The target is a cyclic nucleotide-binding domain-containing protein from Euteleostomi.

Target sequence: MMRTGLIKHAEYMEFLKSVPTFQGLPEEILSKLADVLEETHYEDGEYIIRQGARGDTFFIISKGKVNVTREDSPSEDPVYLRALGKGDWFGEKALQGEDIRTANVIAAEAVTCLVIDRDSFKHLIGGLEDVSSKGYEDAGAKAK

Starting minibinder: MSEEEKKEEKIEEAALYVYFFFRPNGASSSISELEYKAIEALKKKGFSDEEIEEIISLALKWFYKSQ

Structure prediction before any mutation:
């Protein structure tokens, strides 16, 4: 049975307020984020992001740890870059319109992420972005 | 919605954009470099110098509260 939206929202609010990275944001903004986040789960060793793949999602780690790696060439072993844990985020370049993932992100244990896609995030920040695969046009109105 | 409320929402949304995409990550960039990049990005999006000042000030306020 899935949790109710009110319980899920309250849990996400509590989490966001507990993380230094997000606790400086106004409660109204945190509430809007909590409304659009979706929970995802990964097992130890599972790829969350594969380098070179297309993606439009942004991830916040609510539980567990991940490793970030990069292949410098297709024939070489991946290079370890860093580890990330609870409260860290990754995949944020997708929110800027960059569809191609530039690194691998791999679960180092059981991981839970809170996820938002580019369209949901752009809706949250209004029509400020004029670059979208969905043809957003609000920037033209500001030219006057 | 009032024109003042529309302006406040516009500033807040842009500040959120700056907060997520132009903040220090501890690894590579100074705060002055990130502010410069944010200002350039906002100019390209058509914000006035006055609007940019408000946006950057608000994003920095949030950033320093999160420390």

All structures and effects on binding here are a prediction model's estimates, not measurements.

## Design 1: Y19F

Does predicted binding get worse or better with Y19F in the binder's first helix?

Most likely neither. The binder cannot be placed reliably on the target with either Tyr19 or Phe19, so there are no contacts to interpret. The starting sequence remains the template, the best design so far and the basis for the next.

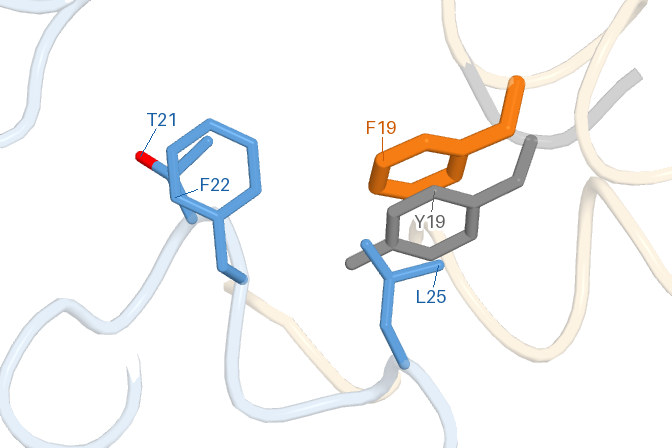
Y19F near target Thr21, Phe22 and Leu25, with the old side chain gray, the new one orange and target residues blue. Only one of the repeated predictions is pictured each time, with dashes for its possible hydrogen bonds; the description keeps to bonds found in a majority of the models.

## Design 2: K10R and P24F

What are K10R and P24F, both in helix 1, likely to do to binding?

Likely enhance it. The binder now settles into a defined position, with its Phe24 against target Phe58, Trp89, Glu92, Leu95 and Gln96. Binder Arg10 makes no lasting contact. An aromatic ring filling this partly aromatic pocket is the plausible cause, though neither mutation is tested alone. Both enter the template.

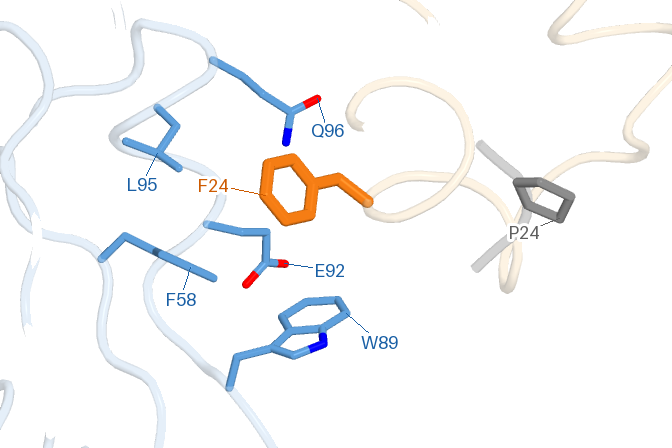
P24F with target Phe58, Trp89, Glu92, Leu95 and Gln96, the old binder overlaid on the new pose.

## Design 3: E13Q and Y19N

Do E13Q and Y19N in helix 1 make this a better binder?

No, a worse one, by prediction. In the template, Glu13 rests on target Ile125 and Gly126, while Tyr19 touches target Leu25 and hydrogen-bonds to the backbone of Thr21. The variant has no dependable placement. Asparagine may be too small and polar to replace the ring, but the two effects cannot be separated.

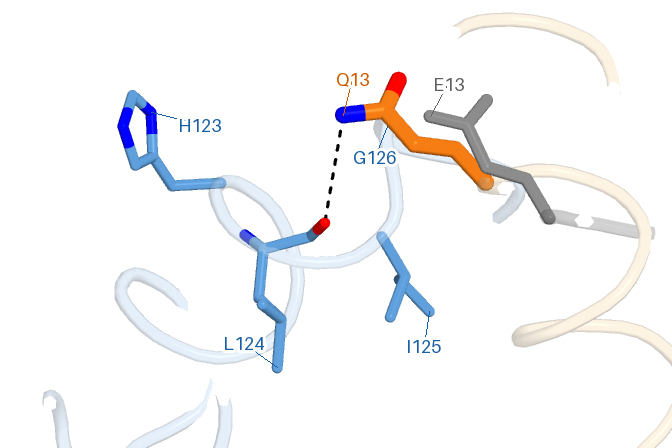
E13Q beside target His123, Leu124, Ile125 and Gly126.

## Design 4: Y19F

With Y19F on the current template, is predicted binding stronger or weaker?

Stronger. Binder Phe19 stays against target Leu25 but loses the hydrogen bond to Thr21's backbone, which binder Arg23 now supplies. Binder Glu12 gains a salt bridge to target Lys32, while binder Phe20 leaves target Leu25. The ring apparently suffices here, and the benefit probably shows only once the binder has a settled position. Y19F is kept.

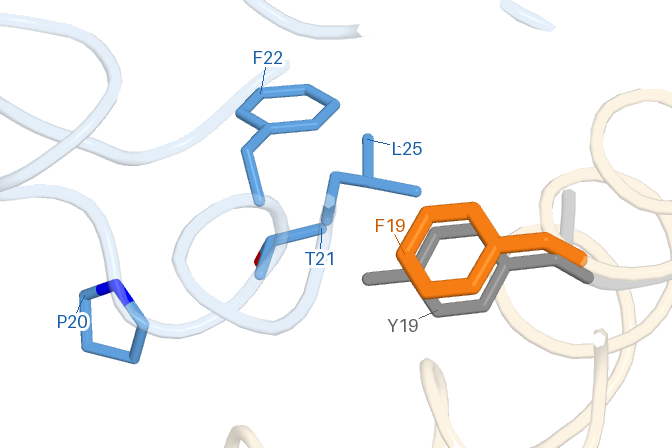
Y19F with target Pro20, Thr21, Phe22 and Leu25.

## Design 5: E13A

Does modelled binding get worse or better with E13A?

Worse, most likely. Binder Ala13 still touches target Ile125 but no longer reaches Gly126. The binder shifts, separating its Glu12 from target Lys32 and its Phe24 from target Gln96. Glutamate's longer side chain may help seat helix 1, even without a salt bridge of its own.

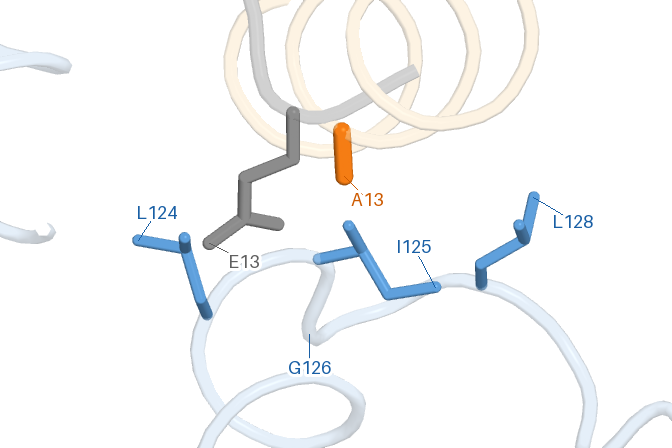
E13A near target Leu124, Ile125, Gly126 and Leu128.

## Design 6: E12L

What is E12L in helix 1 expected to do to binding?

Likely diminish it. Binder Glu12 lies against target Ile29 and pairs with Lys32, although it is close to the like-charged Glu28. Leucine removes that repulsion but gives up the salt bridge and only grazes target Glu28 and Ile29. A hydrophobic side chain seems ill suited to this charged patch.

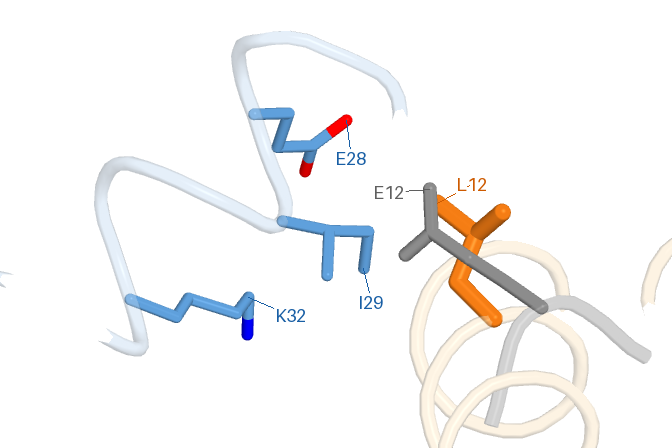
E12L facing target Glu28, Ile29 and Lys32.

## Design 7: N25S

Does N25S in helix 1 improve the binder?

No, it is predicted to bind less well. Binder Asn25 hydrogen-bonds to target Gln96, whereas serine, probably too short, holds no contact. Binder Phe24 also loses target Leu95 and Gln96, and a new contact between binder Trp62 and target Gly24 does not compensate. Asn25 may steady the neighbouring ring.

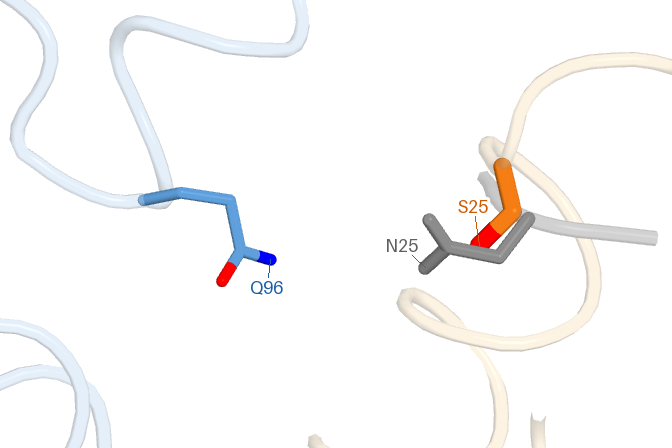
N25S beside target Gln96.

## Design 8: F20H and F24Y

Which word fits predicted binding with F20H and F24Y: stronger or weaker?

Weaker, by a wide margin. In helix 1 of the template, Phe20 meets target Phe22, Leu33 and Phe121, and Phe24 occupies the pocket by target Trp89. The variant can no longer be placed with confidence. Both mutations add polar atoms that may be costly to bury, and either could be responsible.

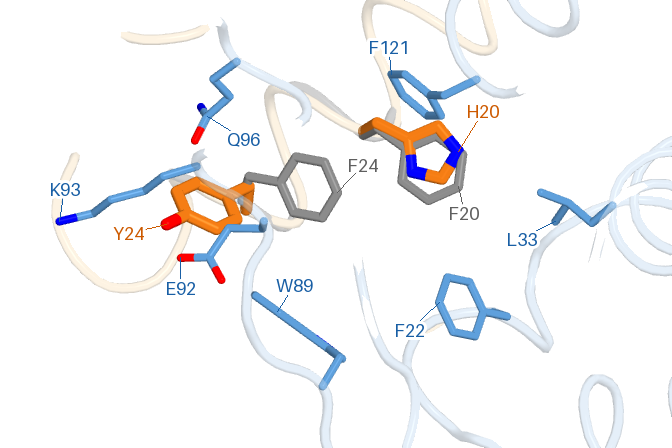
F24Y and F20H overlaid on the earlier pose, with target Phe22, Leu33, Trp89, Glu92, Lys93, Gln96 and Phe121.

## Design 9: E13K and F47Y

Is binding expected to get worse or better with E13K and the loop mutation F47Y?

Worse, most likely. Binder Lys13 keeps target Ile125 and Gly126 and hydrogen-bonds to His123's backbone. Binder Tyr47 keeps target Leu128, adding Val131 and a hydrogen bond to Glu129's backbone. Yet the binder shifts and helix 1 trades contacts: among other changes, its Leu16 loses target Leu124 and its Phe24 loses target Gln96. That rearrangement may outweigh the local gains.

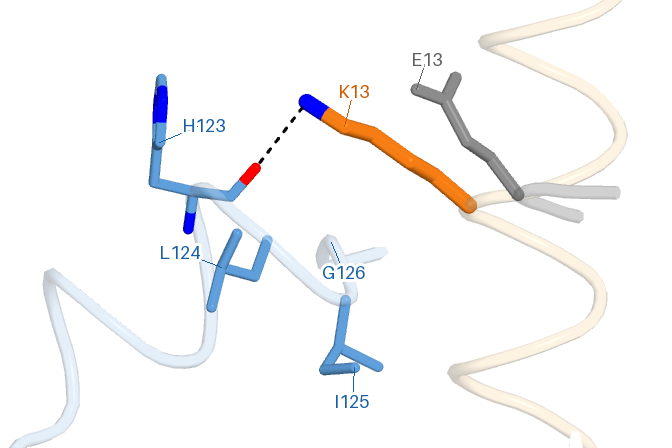
E13K with target His123, Leu124, Ile125 and Gly126.

## Design 10: F20H

What is F20H alone likely to do to modelled binding?

Likely diminish it greatly. Binder Phe20 sits among target Phe22, Leu33 and Phe121, and with histidine no reliable complex emerges. The smaller, polar ring presumably finds no hydrogen-bond partner in this hydrophobic cluster. F20H could account for design 8 by itself, leaving the effect of F24Y unknown.

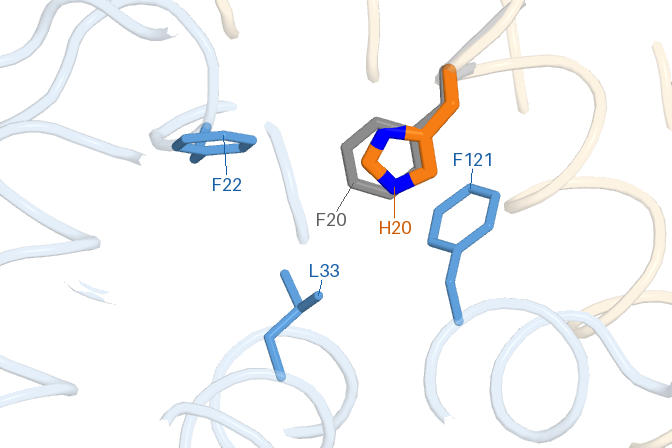
F20H overlaid on the earlier pose, with target Phe22, Leu33 and Phe121.

## Design 11: R23M, E35I and K43R

Do R23M, E35I and K43R make a better binder?

No, the prediction is about the same. In helix 1, Met23 gives up arginine's hydrogen bond to the backbone of target Thr21 but touches Thr21, Phe22 and Trp89. Binder Phe19 also reaches target Phe22. Positions 35 and 43 in helix 2 have no stable target contact before or after. The contacts do not explain why the added packing brings no gain, and the template stays.

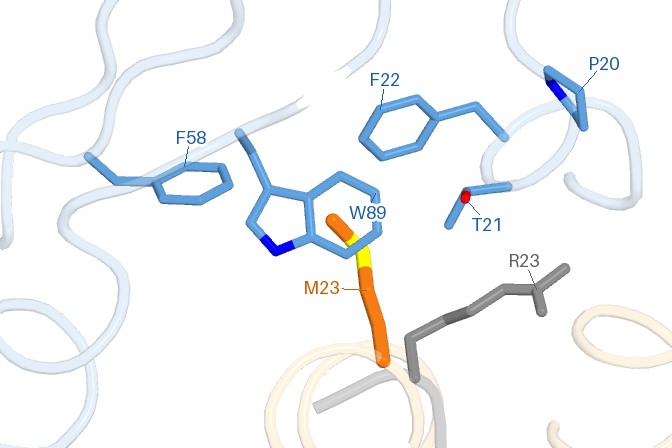
R23M among target Pro20, Thr21, Phe22, Phe58 and Trp89.

## Design 12: R10Y, E13D and L16S

Is predicted binding stronger or weaker with R10Y, E13D and L16S in helix 1?

Much weaker. Binder Leu16 spans target Leu25, Ile29, Leu124 and Ile125, while serine retains only Ile29. In the shifted binder, Asp13 loses target Gly126 and pairs with target Lys32 in place of binder Glu12. Position 10 remains uninvolved. Losing leucine's hydrophobic bulk is a likely cause, though it is not isolated.

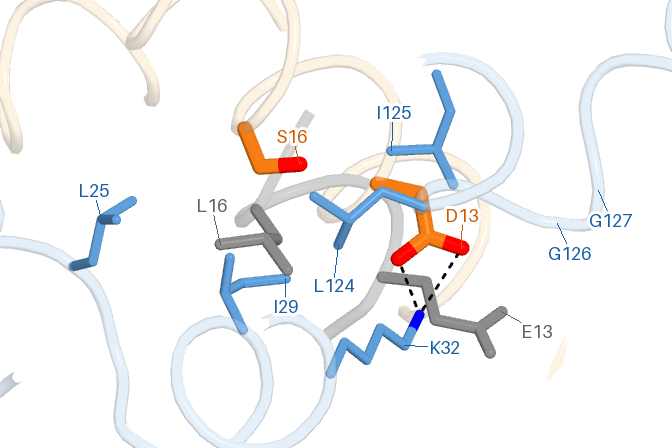
E13D and L16S with target Leu25, Ile29, Lys32, Leu124, Ile125 and Gly126.

## Design 13: E12K and A14G

Does computed binding get worse or better with E12K and A14G?

Worse, most likely. Binder position 12 switches its salt bridge from target Lys32 to Glu28 and leaves Ile29. Binder position 14 only brushes target Leu128 either way. The binder shifts, its Glu13 losing target Gly126 and its Phe24 losing target Gln96. Glycine may loosen helix 1, but its share of the result is uncertain.

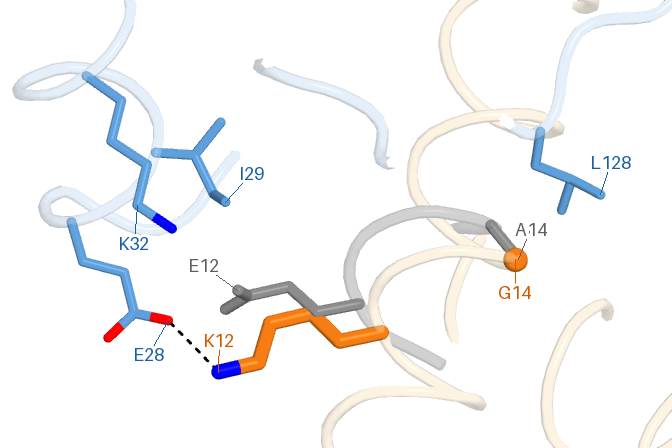
E12K and A14G near target Glu28, Ile29, Lys32 and Leu128.

## Design 14: K65F

What is K65F in helix 3 predicted to do to binding?

Likely diminish it. Binder Lys65 and Phe65 both rest against target Gly24, so the ring finds no additional partner. The contacts leave the decline unexplained.

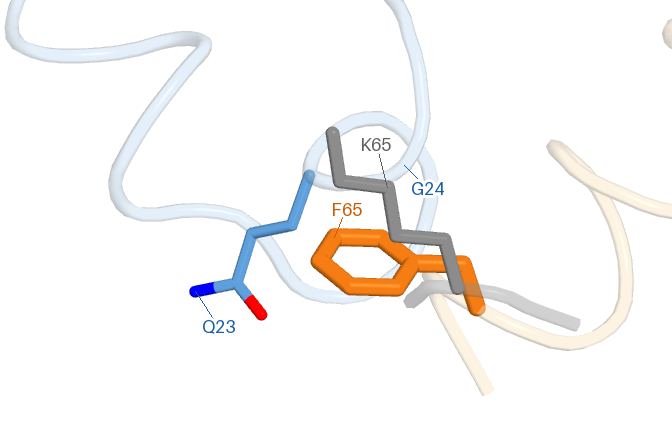
K65F beside target Gln23 and Gly24.

## Design 15: R23M

Does R23M alone make this a better binder?

Yes, it is predicted to. Binder Met23 again trades the hydrogen bond to target Thr21 for added packing against Phe22 and Trp89, whose rings plausibly suit a flexible, nonpolar chain. Binder Ser66 also gains packing against target Thr21 and a hydrogen bond to Gly24's backbone. This suggests that E35I, K43R or both masked the benefit in design 11. R23M joins the template.

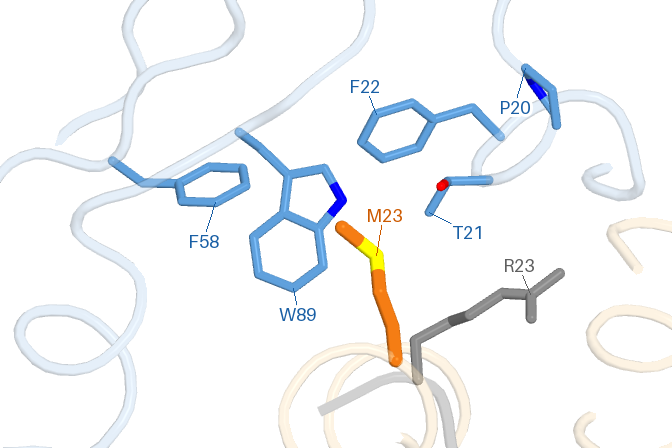
R23M with target Pro20, Thr21, Phe22, Phe58 and Trp89.

## Design 16: S66P

Which describes predicted binding with S66P in the binder's tail: stronger or weaker?

Neither; about equal. Binder Ser66 hydrogen-bonds to the backbones of target Thr21 and Gly24. Proline loses these bonds and binder Lys65 leaves target Gly24, but binder Phe19 gains target Thr21 and Phe22. The changes may cancel, or the tail may contribute little. The template keeps serine.

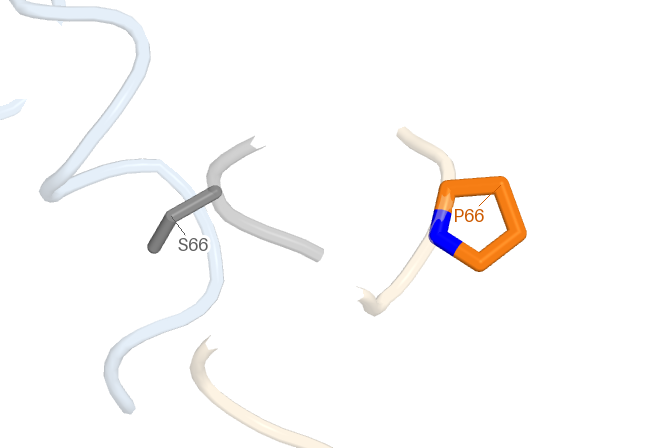
S66P, the old binder overlaid on the new pose, with no target residue near enough to draw.

## Design 17: E12K, Y17G and A41R

Does predicted binding get worse or better with E12K, Y17G and A41R?

Better, most likely. Binder Lys12 pairs with target Glu28 while binder Glu9 takes over target Lys32, giving both charges a partner. In helix 2, Arg41 hydrogen-bonds to the backbone of target Asp130, where alanine made no steady contact.

In exchange, binder Gly17 gives up tyrosine's packing against target Ile125, Leu128 and Glu129, merely skimming Ile125 and Val131, and binder Lys45 loses its hydrogen bond to target Leu128's backbone. Charge matching and arginine's reach may outweigh these losses, but no single mutation can be credited. All three enter the template.

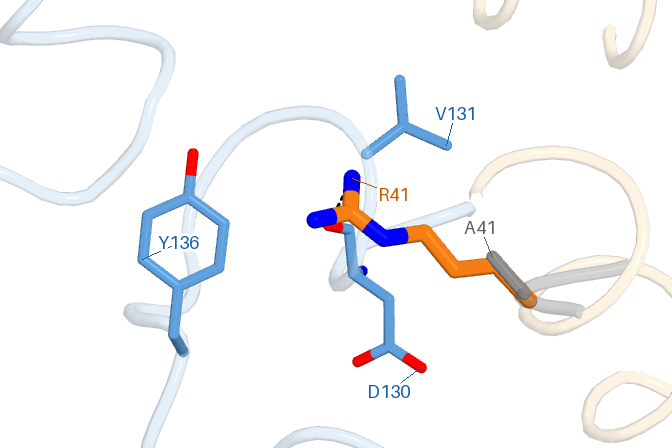
A41R with target Asp130, Val131 and Tyr136, the old binder overlaid on the new pose.

## Design 18: K37R

What is K37R in helix 2 expected to do to binding?

Likely nothing. Binder Lys37 has no regular partner on the target, while arginine hydrogen-bonds to the backbone of target Lys134. Such a bond may barely repay the cost of displacing water and fixing a long side chain. The template is unchanged.

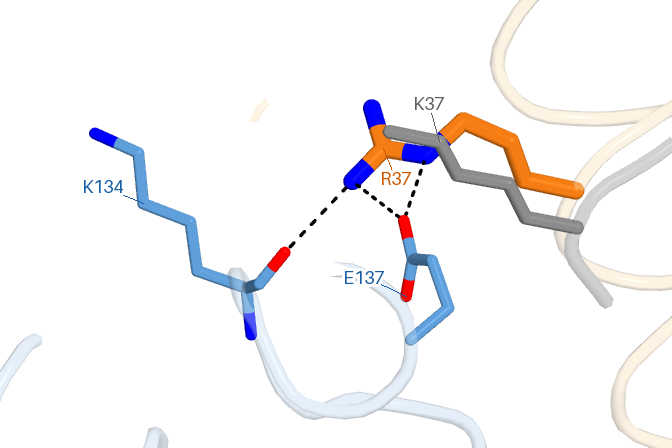
K37R near target Lys134 and Glu137.

## What the target wants

The best design overall is design 17, predicted to bind far better than the start and with a confidently modelled interface. It carries K10R, E12K, Y17G, Y19F, R23M, P24F and A41R.

Final sequence: MSEEEKKEERIKEAALGVFFFFMFNGASSSISELEYKAIERLKKKGFSDEEIEEIISLALKWFYKSQ

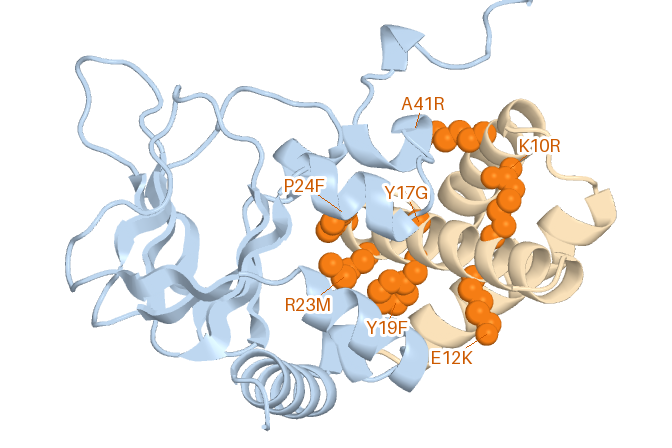
The final complex, target pale blue and binder pale orange, with side chains that differ from the start as orange spheres.

The predictions favor a hydrophobic face on binder helix 1: Phe24 in the pocket by target Phe58 and Trp89, Phe20 against target Phe22 and Phe121, Met23 against target Phe22 and Trp89, Phe19 on target Leu25, and Leu16 among the target's leucines and isoleucines.

Around that face, they favor polar side chains with suitable reach and charge: Asn25 for target Gln96, Glu13 along target Ile125 and Gly126, and Glu9 and Lys12 opposite target Lys32 and Glu28. In the best design, binder Arg41, Lys45 and Phe47 also meet the target around Leu128 and Asp130, and binder Trp62 covers target Leu25, Pro26 and Ile29.

In the binder, the predictions disfavor histidine at 20, shorter side chains at 13 and 25, leucine at 12, phenylalanine at 65 and probably serine at 16. Extra peripheral hydrogen bonds do not reliably help, and designs that draw binder Phe24 away from target Gln96 are consistently predicted to bind worse.